The binder in this example, a nanobody, covers a largely nonpolar surface on a CENP-V/GFA domain-containing protein from the fungus Bipolaris. The site takes in the target's proline-rich N-terminal segment, several strands, and neighbouring loops with aromatic and acidic side chains. All structures and outcomes here are computed predictions, and none has been measured experimentally.

Target sequence: MSLPTLPSPSAPTASYTASCHCGAFTYTVTTSPPLDAADAVIKQCNCSICAKNGYMFIYVPNERIVFEKGGLEEFKCYSFATKKVGHYFCGACGSSCMLRSKDEDFMPGITGINVRMLRDVDLEGVKVDLLDGKSF

Starting nanobody: EVQLVESGGGVVQPGGSLRLSCAASGSISSFNTLAWYRQAPGKQRELVALIYFYGYIRSADSVKGRFTISRVNAKDTVYLQMNSLRPEDTALYYCYMREYSYYGSKKYWGQGTLVTVSS

Folding the sequences together gives this model.
């Protein structure tokens, strides 16, 4: 089974710098579409962990994330229940940064990026899709 | 329990088009994976096309450029637009939806709709 295919390899992209509050983790995220594009969409889930942390996610292929400080293995990772989904946060400042899954059928090769960590991005005008996770 | 009912199958000549529909008995907005699978006689069920909740699509190599999966949440319906049909596309087509949770997942299958492509 091949990795997810994007609609077009020539689609517009943009890169954004992200960091946790204390700066121990700094990384660049390349998105498609750009977040200022009319078709950009942020996902917000109402499940308990997402509600408690105020997550707002975009989802990008793993290779679209390049660390300048820190790395995936240096985050603290919280998992619960089946423990197939990892919530990655800075152990020093507590900032929730990323989401990854071990489940083959859920986000294979994809990282959920908490857009609250992005620098210098105006998120006010970006469309927000609400995901209903309360039925779980 | 959510029920899935496929429709739109039929007999079509090579090169023709069909649009399959999958109506859900409940809201599909909570599903994180929506897909179409197919099973030809004597073969194992295979993925045709899948759309994730974050908008990315996967398609089998054999149908890329010809088949398009889409969703209309307001109608609780998933579609498969099938163009440039070939005899090897003949199969029973199944709608599939998955609810993922941290405590497990629930998978839902329809009963299937038959597509026959014959000259």

Residues are numbered sequentially along each chain, without an antibody numbering scheme. Every mutation is in the nanobody, and each mutant is compared with the working design, the best so far.

## Mutant 1: T33->N/R58->W

T33, in CDR1, only grazes target D105. R58, in CDR2, lies against target M1 and P4 and hydrogen-bonds to the S2 backbone. The mutant ranks higher and becomes the working design. N33 touches target L3 and hydrogen-bonds to the D105 backbone, while W58 rests on P4. The new bond may outweigh losses elsewhere, including binder R98's salt bridge to target D105, but neither mutation can be credited alone.

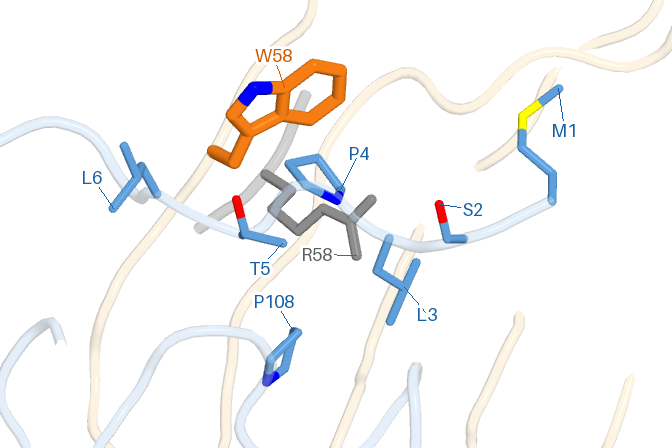
R58->W beside target M1 through L6, with the old side chain gray, the new one orange and target residues blue. These views use one predicted model apiece and draw its polar contacts as dashes; a bond that most other predictions lack is treated as absent in the text.

## Mutant 2: Y103->S

Y103, in CDR3, contacts target A81 and F136. Serine here is predicted to be strongly deleterious, and the model cannot place the nanobody reliably. So small a side chain probably leaves this nonpolar patch uncovered.

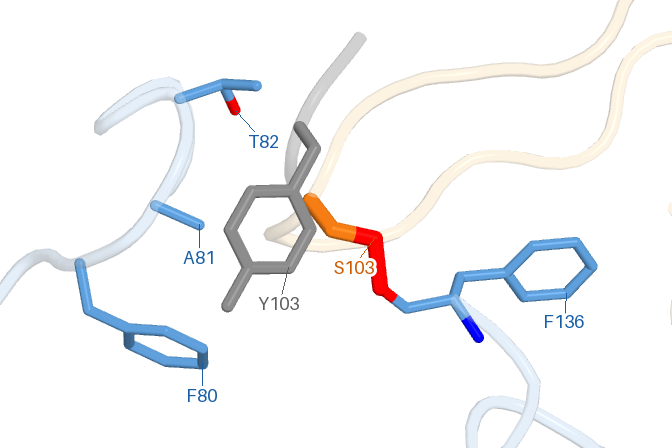
Y103->S near target F80, A81 and F136.

## Mutant 3: S30->E/W58->K

S30, in CDR1, touches target F136, and W58 touches P4. This pair ranks lower. Neither new residue keeps a stable contact, suggesting that these flexible, charged chains settle poorly against the two rings.

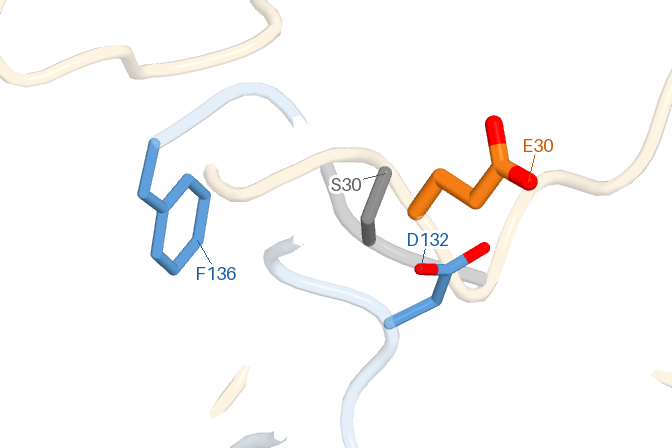
S30->E near target D132 and F136.

## Mutant 4: N33->V/R98->E

N33 contacts target L3 and the D105 backbone. R98, in CDR3, forms a salt bridge with target D103 and also bonds to the D105 backbone. The mutant scores far below the working design and has no dependable binding geometry. Glutamate would plausibly repel both aspartates, and valine lacks asparagine's hydrogen-bonding group, so either could contribute.

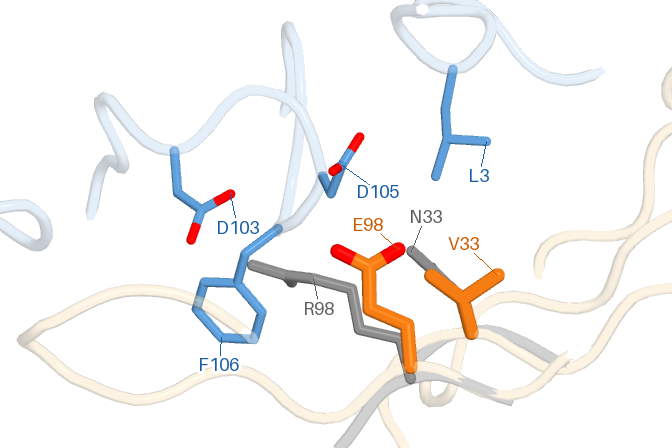
R98->E and N33->V, overlaid on the earlier pose near target L3, D103 and D105.

## Mutant 5: N33->T/Y56->R

N33, the partner of the target's D105 backbone, reverts to threonine. Y56, in CDR2, lies on target P7 and I110 and hydrogen-bonds to the Y59 backbone. Together the mutations are expected to reduce affinity sharply, and the pose becomes uncertain. Since the starting design docks with threonine, the likelier cause is arginine's charge in a nonpolar site.

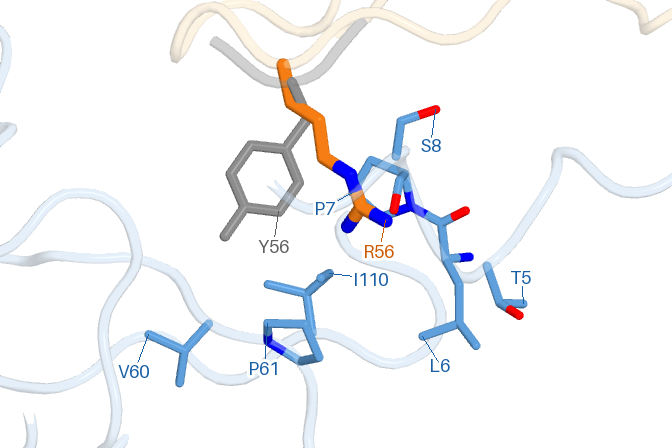
Y56->R, overlaid on the earlier pose near target P7, P61 and I110.

## Mutant 6: Y54->D/Y103->V

Y54, in CDR2, nestles against target Y59, M107 and I110, while Y103 covers A81 and F136. The mutant ranks much lower, with no trustworthy complex. Both sites lose a ring, and burying aspartate among hydrophobic residues is probably costly as well.

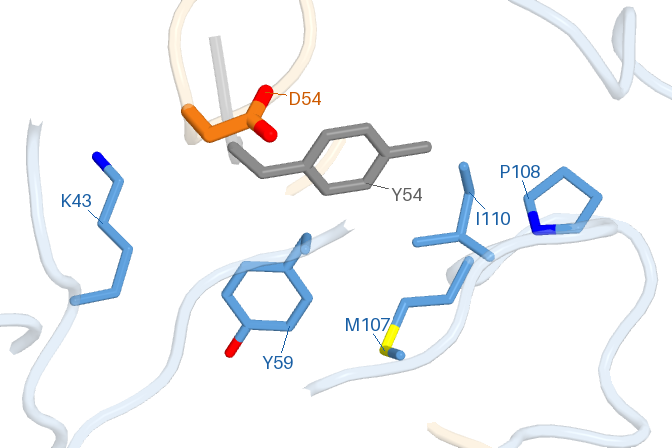
Y54->D, overlaid on the earlier pose near target Y59, M107 and I110.

## Mutant 7: Y100->R

Y100, in CDR3, sits against target V85 and F106. With arginine, the design falls far in the ranking and finds no reliable orientation. Although target D103 is nearby, this site appears to need a hydrophobic ring more than a complementary charge.

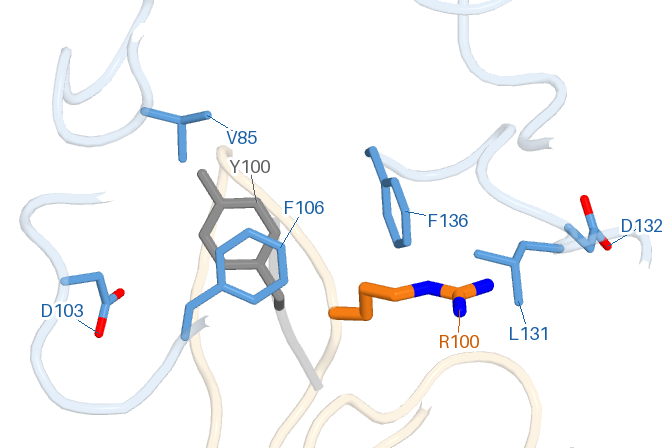
Y100->R, overlaid on the earlier pose near target V85, D103 and F106.

## Mutant 8: F53->S

The F53 ring, in CDR2, meets target Y59, F106, M107 and L131, and its backbone hydrogen-bonds to K43. The substitution is predicted to be highly deleterious, leaving the binding mode unresolved. Serine could keep the backbone bond, so the likely problem is an emptied hydrophobic pocket.

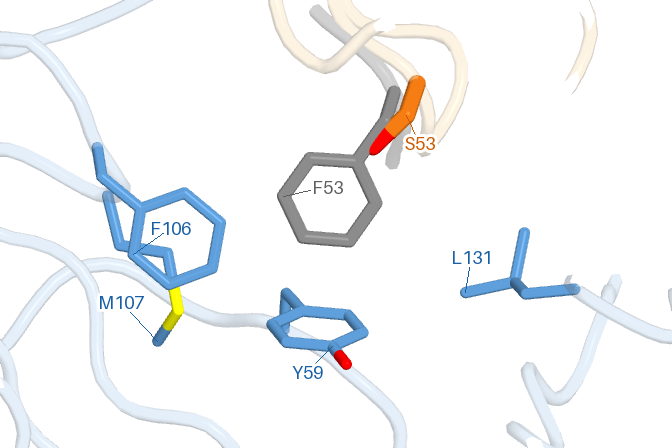
F53->S, overlaid on the earlier pose among target Y59, F106, M107 and L131.

## Mutant 9: Y52->P/Y54->W/Y56->F

In CDR2, Y52 touches target P108 and bonds to the P4 backbone. Y54 contacts target Y59, M107 and I110, and Y56 contacts P7, I110 and the Y59 backbone. The triple mutant scores far below the working design and cannot be docked convincingly. Proline may distort the loop, tryptophan may crowd its site, and phenylalanine lacks a hydroxyl, but these effects cannot be separated.

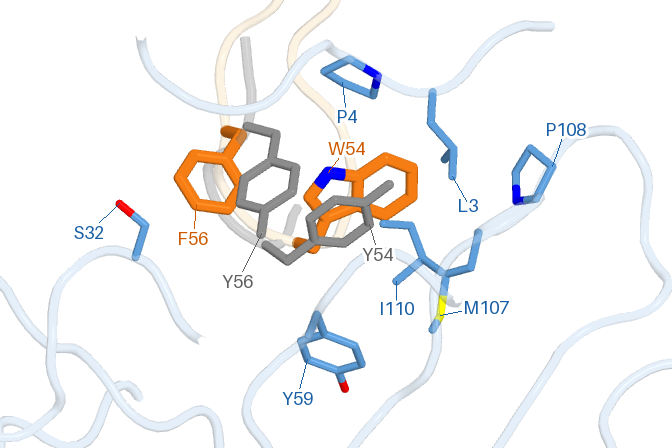
Y54->W and Y56->F near target P4, Y59, M107 and I110.

## Mutant 10: F53->Y/R98->G

F53 occupies the pocket beside target Y59 and F106, and R98 engages D103 and D105. A large loss of affinity is expected, and no clear pose emerges. Glycine removes the salt bridge, while tyrosine may push a hydroxyl into nonpolar surroundings. Either might suffice.

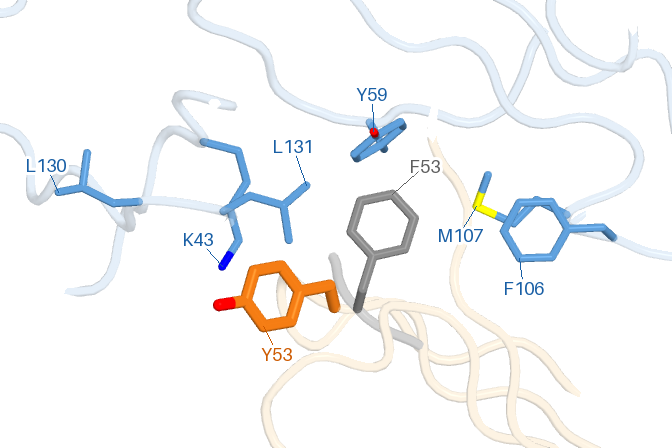
F53->Y near target Y59, F106, M107 and L131.

## Mutant 11: Y100->F

This mutation removes the hydroxyl from the ring that contacts target V85 and F106. It is predicted to be beneficial and is carried forward. F100 keeps both partners, and binder Y52 and Y56 now rest on target P4, although some peripheral contacts disappear. The ring evidently does the packing, and the hydroxyl may have cost more to bury than it returned.

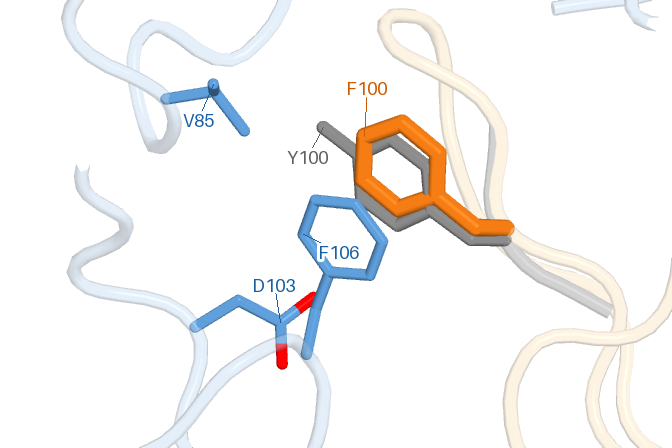
Y100->F beside target V85, D103 and F106.

## Mutant 12: N33->V

In the updated working design, N33 hydrogen-bonds to the target's D105 backbone. Valine ranks lower. It touches target L3 but loses that bond, and binder Y56 slips away from target P4, P61 and I110. This single change suggests that asparagine's amide helps hold the nanobody in position.

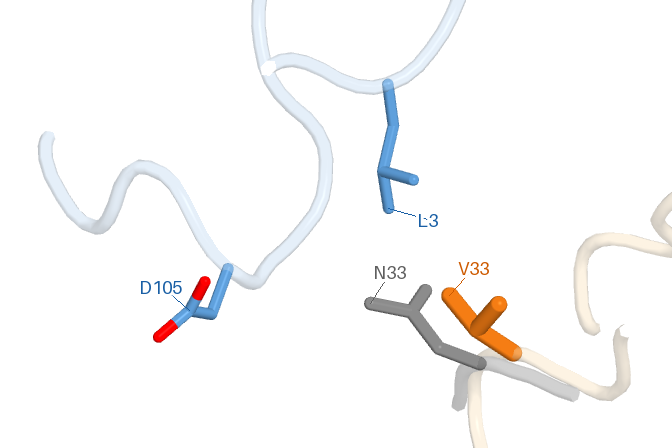
N33->V near target L3 and D105.

## Mutant 13: N33->T/F53->W

N33 bonds to the target's D105 backbone, and F53 fills the pocket of Y59, F106, M107 and L131. The combination is predicted to be strongly deleterious. T33 makes no lasting contact. W53 retains most of the pocket but loses target M107 and the bond to K43, and binder N32 loses its own bond to D105. The larger ring may shift the loop, though threonine could share the blame.

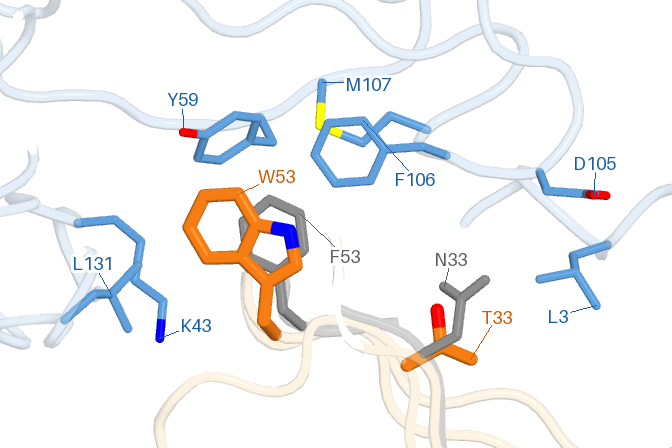
F53->W and N33->T near target K43, Y59, D105 and M107.

## Mutant 14: S30->D/Y52->F/F100->N

S30 just brushes target D132 and F136, Y52 lies on P4 and P108, and F100 meets V85 and F106. The mutant ranks much lower, and its placement is unreliable. Losing the ring at position 100 is a plausible cause, as with arginine earlier, and the new aspartate may also repel target D132.

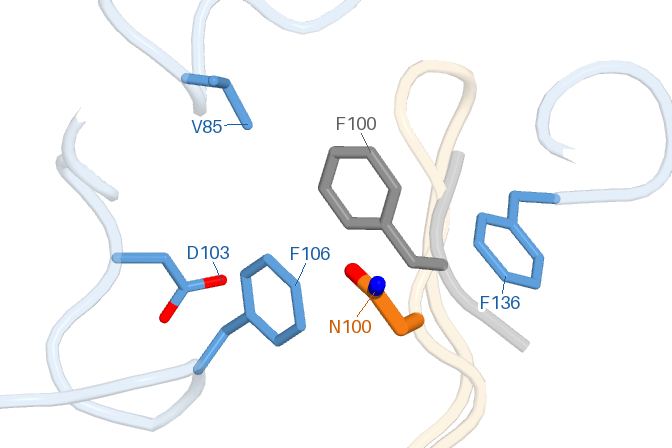
F100->N near target V85, F106 and F136.

## Mutant 15: Y52->F/Y54->F/W58->R

Y52 contacts target P4 and P108, and Y54 contacts Y59, M107 and I110. W58 lies along target S2 and P4, hydrogen-bonding to S2. These mutations are expected to enhance affinity, and all enter the working design. Both phenylalanines keep their partners, and F54 adds target P4. The restored R58 touches target M1 and bonds to the S2 backbone, while binder Y56 and I57 gain T5 and P7, respectively. Closer packing against the N-terminal segment may explain the gain, though no mutation is isolated.

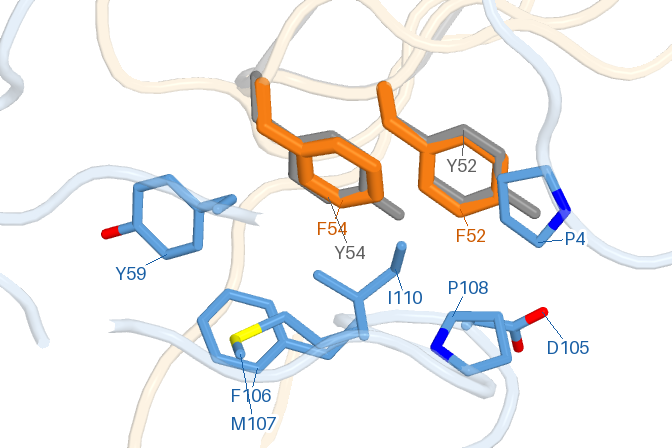
Y54->F and Y52->F beside target P4, Y59, M107 and P108.

## Mutant 16: N33->Q/F54->L/Y103->F

N33 holds the target's D105 backbone, F54 touches P4, Y59, M107 and I110, and Y103 now covers F80 and A81. The result scores far below the working design, without a credible pose. Even conservative changes can spoil a fit: glutamine may overreach and leucine may underfill its site. The effect of removing the Y103 hydroxyl remains unknown.

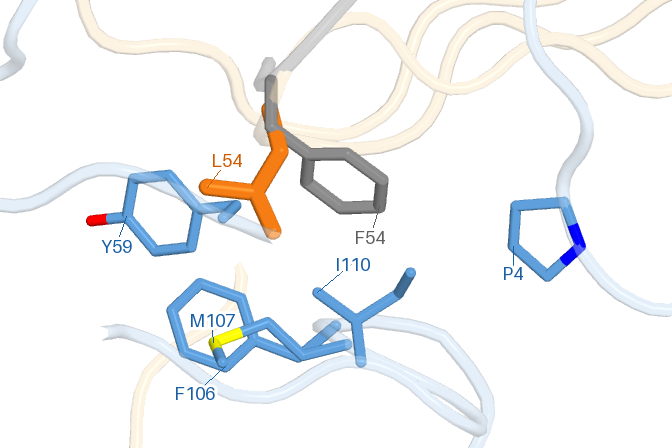
F54->L, overlaid on the earlier pose near target P4, Y59, M107 and I110.

## Mutant 17: Y56->R

Y56 now spans target P4, T5, L6, P61 and I110. Arginine alone is expected to reduce affinity greatly. R56 trades all this packing for a hydrogen bond to the target's P108 backbone. Binder F52 and F54 also lose target P4, and I57 loses its backbone bond with T5. The tyrosine thus seems to secure the N-terminal segment against CDR2.

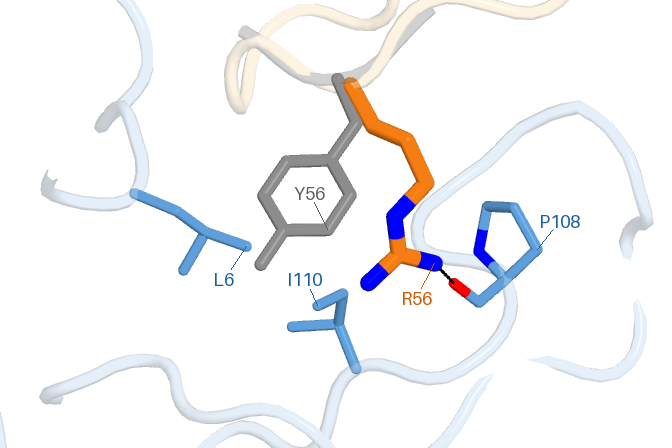
Y56->R near target L6, P108 and I110, with the earlier binder overlaid on the new pose.

## What the target asks of a binder

The best design is mutant 15, which carries T33->N/Y52->F/Y54->F/Y100->F relative to the start. It ranks far higher than the starting nanobody, and its interface is predicted with confidence.

Final nanobody: EVQLVESGGGVVQPGGSLRLSCAASGSISSFNNLAWYRQAPGKQRELVALIFFFGYIRSADSVKGRFTISRVNAKDTVYLQMNSLRPEDTALYYCYMREFSYYGSKKYWGQGTLVTVSS

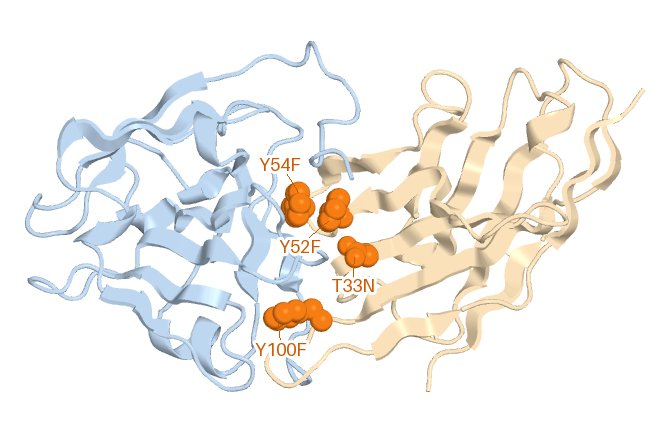
The final complex, with the target pale blue, the binder pale orange and side chains that differ from the start as orange spheres.

The predictions favor an aromatic interface. In CDR2, F53 and F54 cover the patch around target Y59 and M107, while F52 and Y56 meet the N-terminal segment. In CDR3, F100 covers target V85 and F106, and Y103 covers F80 and A81. Y102 makes extensive contacts, including hydrogen bonds to target T82 and H87, but was never varied.

The favored polar residues have specific partners: N33 bonds to the target's D105 backbone, and R98 pairs with D103. Position 58 accepts arginine or tryptophan.

The predictions argue against charged side chains at positions 56 and 100, serine at 53 and 103, and valine at 33. Less certainly, since these changes came in combinations, they discourage enlarging F53, replacing R98, removing the ring at 54 or making position 30 acidic.